The target is the ATP-dependent Clp protease adapter protein ClpS from bacteria, and the starting binder is a nanobody (VHH). Residues are numbered sequentially along each chain.

Target sequence: MSEDDKSPRRIKPDRDGQTAVLDRPKLKRPPLYKVILLNDDYTTQEFVVLILRKFFQKNMEQSIELMRAVHNTGRGVAGVYPYDIAVTKVKQVENLAQQFEMPLRLTIEAE

Starting nanobody, the first reference: QVQLVESGGGLVQAGGSLRLSCAASGFTLIKYTVWWYRQAPGKEREWVAAINLVLGEIWYADSVKGRFTISRDNAKNTVYLQMNSLKPEDTAVYYCNVQNTTLSGKYYSYWGQGTQVTVSA

Co-folded model of the target and the binder:
């Protein structure tokens, strides 16, 4: 049965072969959310590269590759974040898109 | 109406300077790459300078590096070509062209009517 009588984070182990994880009470990782870019006929390829580099920590090669994926498949995952951060990224992109008159659409999906 | 208009051409002596303007109406330049081309009589149109207004990158042909400078004024929806140390070989009609490619692959390109630059010896 269990084990478990415990101990701290270095578990243990578990010195006996059970497989439960329990060094903190039922902590769940925060849910993560994908920020998704959607294809369209009016947003420029360079603008997508710009926002991926500026807001999503992509280098130039990664940004071009993802831009092409959005072009080829209709959508692409720009990054995965906790909800508040995902919303912030979307707002940052939407603000810049408005300045450049780009209709780029983004969505947020649970991972 | 979408329109792209060059201005600032004229006659100038060798060694002189001119500033060309490329002004857009009916659309905003900021989403485009703006190209300056020129065409001398009897020659093919050739590329001179370009600016990507989205990424901020600038390129010059080797024949004009160090003499020509491209710049922008977004509030006036205008791109400029400052041409210094002009040579008779720079004599041509100068055109601006704007281009972009959309995320879905659509290509847009608009040309101005051109402005004459004549450099006398």
């Amino acid at each position: 049965m269990s084990e478990d009588d415990k101990s701290p984070r270095r578990i243990k182990p578990d010195r006996d072969g059970q497989t439960a994880v329990l060094d903190r009470p039922k902590l769940k990782r925060p849910p993560l959310y994908k920020v998704i870019l959607l294809n369209d006929d009016y947003t420029t390829q360079e603008f997508v590269v710009l926002i991926l580099r500026k807001f999503f920590q992509k280098n130039m090669e990664q940004s071009i590759e993802l831009m092409r994926a959005v072009h080829n498949t209709g959508r692409g995952v720009a990054g995965v974040y906790p909800y508040d951060i995902a919303v912030t990224k979307v707002k940052q992109v939407e603000n810049l898109a408005q300045q450049f008159e780009m209709p780029l659409r983004l969505t947020i999906e649970a991972e | 109406q979408v329109q792209l208009v060059e201005s600032g051409g004229g006659l100038v002596q060798a060694g002189g300077s001119l500033r060309l303007s490329c002004a857009a109406s009916g659309f905003t330049l900021i989403k485009y790459t703006v190209w300056w081309y020129r065409q001398a009589p009897g020659k093919e149109r050739e590329w001179v300078a370009a600016i990507n207004l989205v990424l901020g990158e600038i390129w010059y042909a080797d024949s004009v590096k160090g003499r020509f400078t491209i710049s922008r004024d977004n509030a006036k929806n205008t791109v400029y070509l400052q041409m210094n140390s002009l040579k008779p070989e720079d004599t041509a009609v100068y055109y601006c062209n704007v281009q972009n490619t959309t995320l879905s692959g659509k290509y847009y390109s608009y040309w101005g009517q051109g402005t004459q630059v004549t450099v006398s010896a």

All the structures here are computed models, and whether each change helped or hurt binding is likewise a computed prediction that no measurement has confirmed.

## Mutant 1: N100T/T101Q/K106N

This triple mutant, with all three substitutions in CDR3, was expected to reduce affinity, so the reference stayed as it was. In the reference, binder Lys106 formed a salt bridge with the target's Asp41; Asn106 kept only marginal contact there. Thr100 exchanged packing against target Thr44 for a hydrogen bond to target Glu46, while Gln101 kept the backbone pairing with target Gln45. Losing a positive charge beside an aspartate probably contributed, but the three effects cannot be separated.

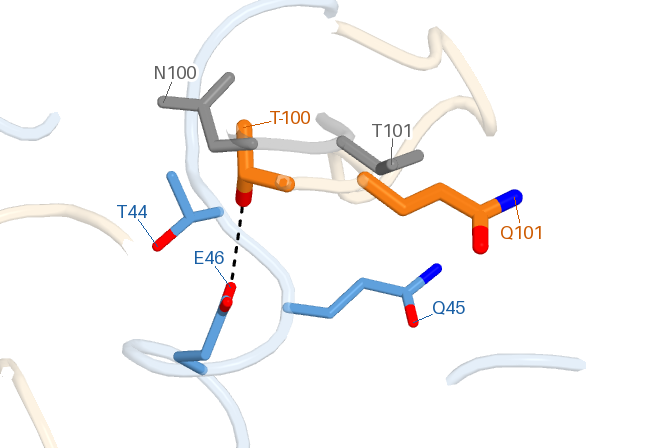
Close-up of N100T and T101Q with target residues Thr44, Gln45 and Glu46; old side chains are gray, new ones orange and target residues blue. These views use one predicted model apiece and draw its polar contacts as dashes; the text follows the consensus of the predictions, so the two can differ.

## Mutant 2: K31I/L103W/S104N

The predicted effect of this combination was strongly negative, and the reference was kept. Leu103, in CDR3, had been packed among the target's Asn39, Val48, Met67 and Val70. Its neighbor Ser104 had hydrogen-bonded with target Asn39, Asp40 and Asp41, and Lys31, in CDR1, with the backbone of target Glu101. The model gave no reliable placement for any of the three new side chains, so it cannot show which one did the damage. Tryptophan's bulk may have been too much for leucine's site.

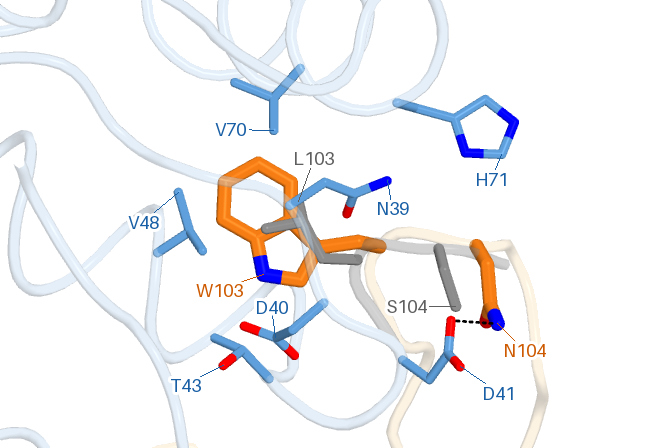
Close-up of L103W and S104N with target residues including Asn39, Asp40, Asp41, Val48 and Val70.

## Mutant 3: K31R

On its own, this CDR1 substitution was expected to leave affinity about the same, and the reference did not change. Lys31 had hydrogen-bonded to the backbone of target Glu101 and packed against Glu101 and Met102. Arg31 kept the hydrogen bond, added one to the backbone of target Tyr42, and still rested on Met102. Both side chains are long and positively charged, which probably explains the similar result.

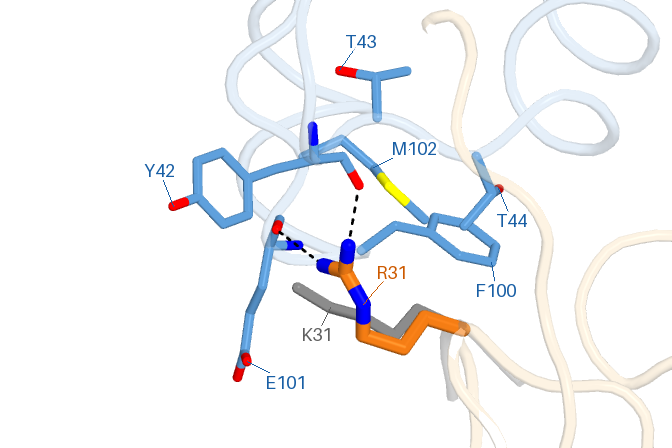
Close-up of K31R with target residues including Tyr42, Glu101 and Met102.

## Mutant 4: N52R/V54M

This CDR2 pair was expected to be a stronger binder, and it became the new reference, carrying Arg52 and Met54 forward. Asn52 had made only marginal contact with target Glu46, whereas Arg52 packed against that residue and formed a salt bridge with it. Met54 stayed on the hydrophobic patch of target Phe47, Leu50 and Phe100 that Val54 had covered. The new pairing of opposite charges is a plausible source of the gain, though the two substitutions were not tested apart.

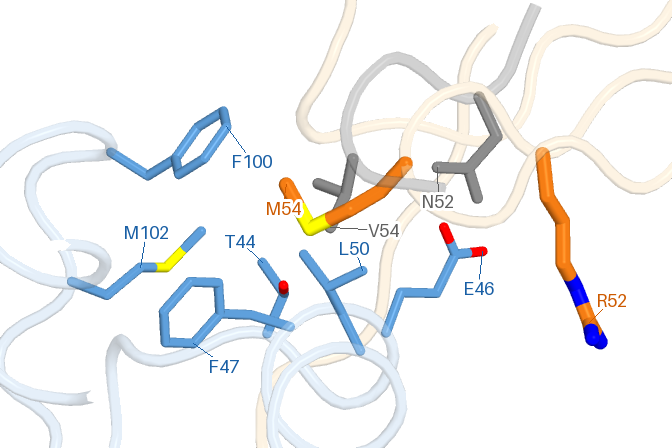
Close-up of N52R and V54M with target residues including Glu46, Phe47, Leu50 and Phe100.

## Mutant 5: T101P

The predicted effect of this single CDR3 substitution was negative, so the reference was retained. The contacts do not explain why: Pro101 kept both the backbone hydrogen bonding and the packing that Thr101 had made with target Gln45, and contacts were even gained elsewhere, including a salt bridge from binder Lys31 to target Glu101. Proline is more rigid than threonine, so a cost within the loop itself is possible.

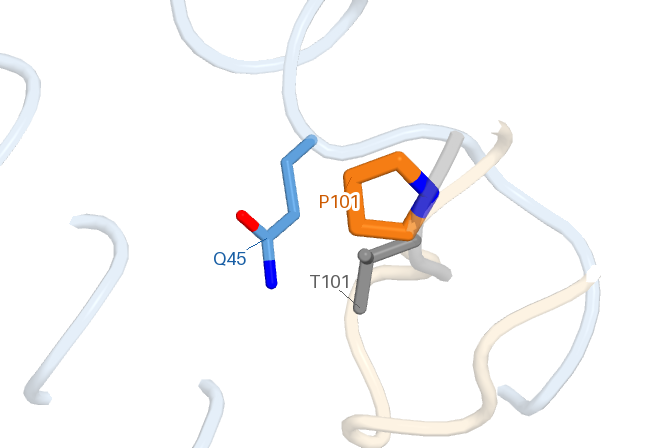
Close-up of T101P with target residue Gln45.

## Mutant 6: T102F/L103M

Together, these neighboring CDR3 substitutions were expected to reduce affinity sharply, and the reference stood. The side chain of Thr102 had hydrogen-bonded to the backbone of target Asp41. Phe102 lost that bond while spreading over target Asp41, Tyr42, Thr43 and Thr44. Met103 still packed against target Val48 and Val70 but no longer touched Met67, and its backbone hydrogen bond to target His71 was gone. Phenylalanine cannot replace threonine's side-chain hydrogen bond, which may be part of the loss; Met103's share is unknown.

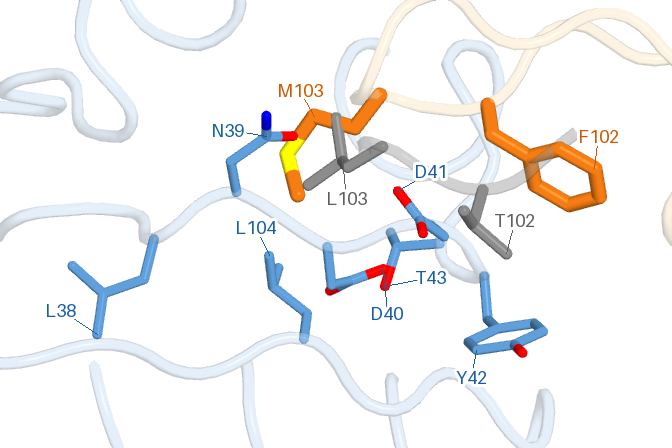
Close-up of T102F and L103M with target residues including Asn39, Asp41, Tyr42, Thr43 and Leu104.

## Mutant 7: K31D/T102H

This double mutant was expected to be a much weaker binder, leaving the reference in place. In that reference, Lys31 packed against target Met102, and Thr102 contacted target Asp41, Tyr42 and Gln45. Neither new side chain could be placed with confidence, so there are no new contacts to interpret. Asp31 does reverse a charge near target Glu101, and repulsion there is one possible cause.

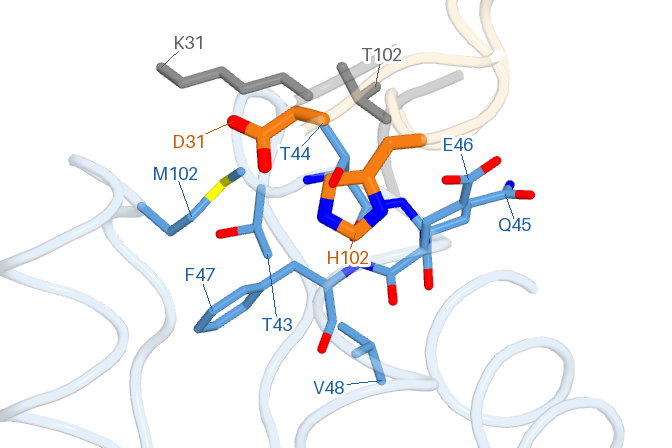
Close-up of K31D and T102H, with the mutant laid onto the earlier design's pose, and target residues including Thr43, Gln45 and Met102.

## Mutant 8: L103K

Here a single substitution was expected to cut affinity heavily, and the reference was unchanged. Lys103 actually gained polar contacts: a salt bridge with target Asp40 and hydrogen bonds to Asn39 and the backbone of Leu38. It also kept some packing against target Val48 and Val70, but lost Met67 and the backbone hydrogen bond to His71. The likely reason is that burying a charged side chain among hydrophobic residues costs more than the new polar contacts repay.

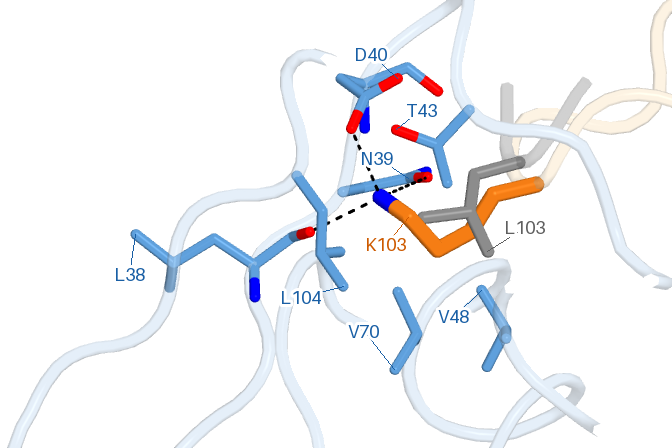
Close-up of L103K with target residues including Leu38, Asn39, Asp40, Val48 and Val70.

## Mutant 9: K31S/Y32D/G105E

This triple mutant was expected to bind about as well as the reference, which was not replaced. Ser31 left target Met102 and hydrogen-bonded to target Thr44, while position 32 stayed at the margin near target Glu46. Glu105 packed against target His71, which Gly105 had hardly reached. Elsewhere, the salt bridge between binder Arg52 and target Glu46 disappeared, but Met54 gained a backbone hydrogen bond to that same glutamate. Gains and losses may simply have balanced.

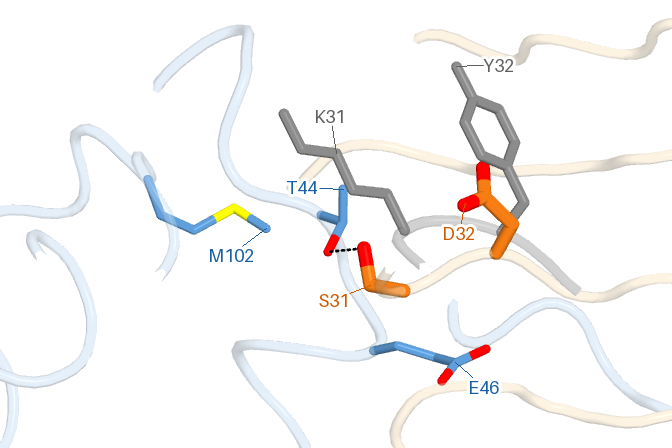
Close-up of K31S and Y32D, with the old binder laid onto the new pose, and target residues Thr44, Glu46 and Met102.

## Mutant 10: E57D/Q99E/N100L

The predicted effect of this combination was positive, and all three substitutions passed into the new reference. The contacts offer little explanation. Leu100 packed against target Thr44, just as Asn100 had; residue 99 had no steady target contact before or after; and the shorter Asp57, in CDR2, largely gave up its predecessor's contact with target Met60. Leucine's greater hydrophobicity might have helped at position 100, but no mutant isolated it.

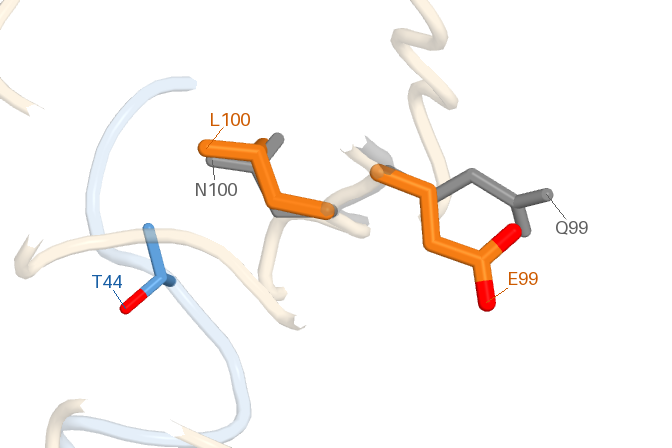
Close-up of Q99E and N100L with target residue Thr44.

## Mutant 11: K31Q

This substitution was expected to make no real difference to affinity, so the reference remained. Gln31 packed against target Met102 as Lys31 had. Lysine's charge was making no salt bridge to the target in this reference, which may be why a neutral side chain of similar reach did equally well.

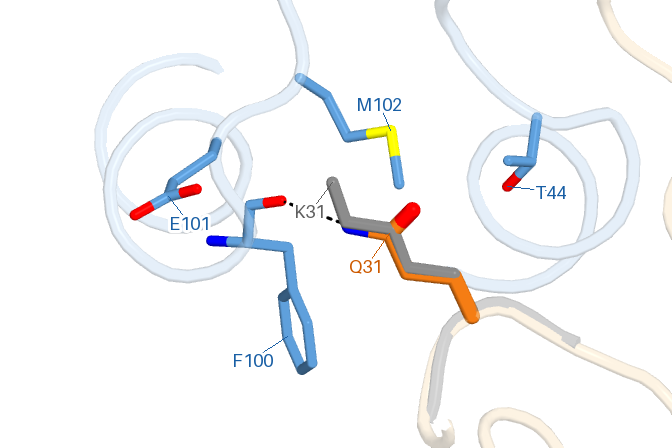
Close-up of K31Q with target residues including Glu101 and Met102.

## Mutant 12: T101H/L103Y

A large loss of affinity was expected from this CDR3 pair, and the reference was kept. His101 preserved the contacts with target Gln45. Tyr103 still packed against target Val48, Met67 and Val70, and also reached Thr43 and Leu104, but its backbone hydrogen bond to target His71 was lost, as was Thr102's side-chain bond to the backbone of Asp41. Tyrosine is larger and more polar than leucine, a probable disadvantage here, although His101 may share the blame.

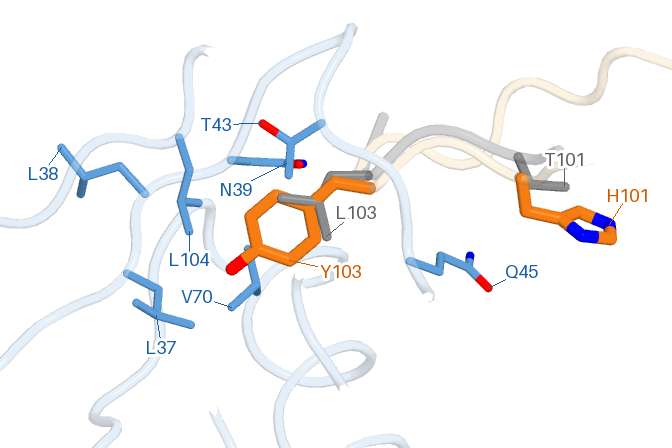
Close-up of T101H and L103Y with target residues including Asn39, Thr43, Gln45, Val70 and Leu104.

## Mutant 13: T33V

This lone CDR1 substitution was expected to enhance affinity, and Val33 entered the new reference. Thr33 had hydrogen-bonded to target Glu46; Val33 gave up that bond and packed against the same residue instead. Met54 also came to rest on Glu46, while Leu55 moved off it. Better hydrophobic packing may have outweighed the lost hydrogen bond.

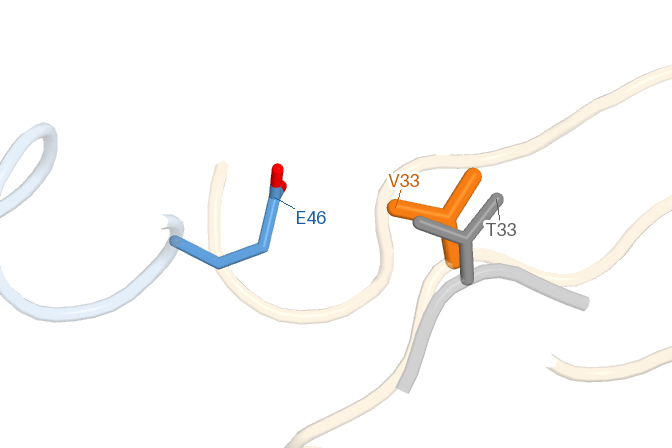
Close-up of T33V with target residue Glu46.

## Mutant 14: S104W

The predicted effect of this substitution was negative, and the reference held. Ser104's side chain had hydrogen-bonded to target Asp41 and to the backbone of Asp40. Trp104 kept the backbone hydrogen bonds to target Asn39, Asp40 and His71 but lost both side-chain bonds, and binder Lys106 lost its salt bridge with Asp41. A bulky aromatic group seems a poor substitute for a small polar one beside these aspartates.

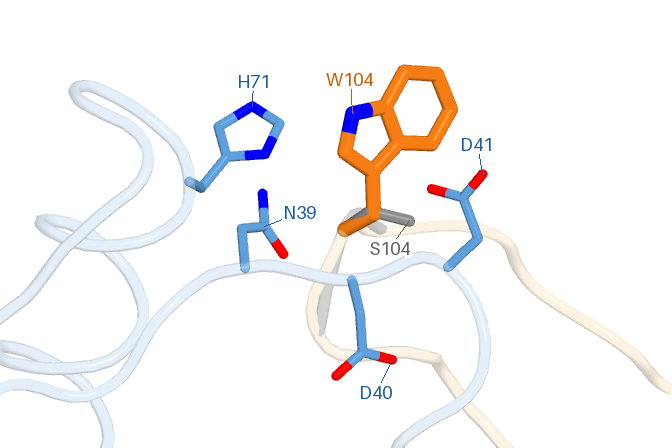
Close-up of S104W with target residues Asn39, Asp40, Asp41 and His71.

## Mutant 15: R52N/M54V

Returning both CDR2 positions to their starting residues was expected to weaken binding greatly, so Arg52 and Met54 stayed in the reference. Asn52 lost the salt bridge and nearly all contact with target Glu46. Val54 still packed against target Glu46, Leu50 and Phe100 but no longer touched Phe47. Loss of the charge pairing and of methionine's longer hydrophobic reach would both fit, in unknown proportions.

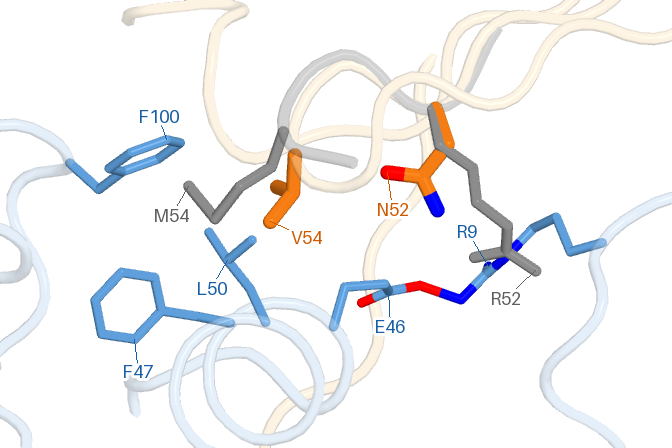
Close-up of R52N and M54V, with the old binder laid onto the new pose, and target residues including Glu46, Phe47, Leu50 and Phe100.

## Mutant 16: V33T/R52D

This pair was expected to be a weaker binder, and the reference was retained. Asp52 placed a negative charge close to target Glu46, where Arg52 had formed a salt bridge, and Thr33 lost most of Val33's packing against that glutamate. Repulsion between like charges probably contributed, alongside the reversal at position 33.

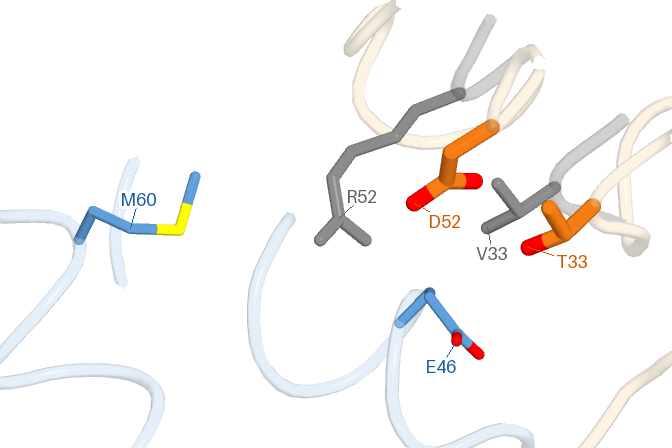
Close-up of V33T and R52D with target residues Glu46 and Met60.

## The best design

The overall best was the reference set by T33V, which also carries N52R/V54M and E57D/Q99E/N100L. It was expected to be a much stronger binder than the starting nanobody.

Best design: QVQLVESGGGLVQAGGSLRLSCAASGFTLIKYVVWWYRQAPGKEREWVAAIRLMLGDIWYADSVKGRFTISRDNAKNTVYLQMNSLKPEDTAVYYCNVELTTLSGKYYSYWGQGTQVTVSA

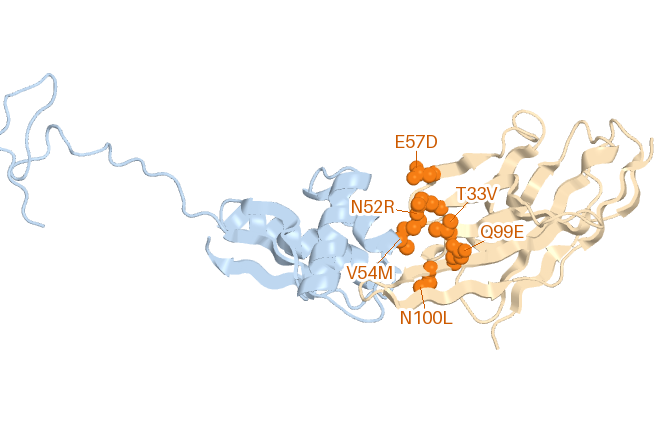
The whole final complex, with the target in pale blue, the binder in pale orange and the side chains that differ from the start as orange spheres.

## What this target wants from a binder

The predictions favor leucine at position 103, in the pocket lined by target Asn39, Val48, Met67 and Val70. Lysine alone was strongly unfavorable there, and tryptophan, methionine and tyrosine each appeared in strongly unfavorable combinations. Around it, they favor a small polar Ser104 beside target Asp40 and Asp41, and avoiding tryptophan there. Threonine looks best kept at 101, where proline was unfavorable, and probably at 102, though changes at 102 were only tested in pairs. Lys106 suits target Asp41, but its replacement was never isolated.

Near target Glu46, the predictions favor valine at 33, together with Arg52 and Met54 as a pair: arginine for the charge, methionine for the hydrophobic patch of Phe47, Leu50 and Phe100. A negative charge at 52 is best avoided. Leu100 arrived in a favorable combination, so its own value is unproven.

Position 31 is tolerant: arginine and glutamine changed little, and serine was neutral in combination. Isoleucine and aspartate appeared only in strongly unfavorable combinations, so they call for caution rather than a firm rule.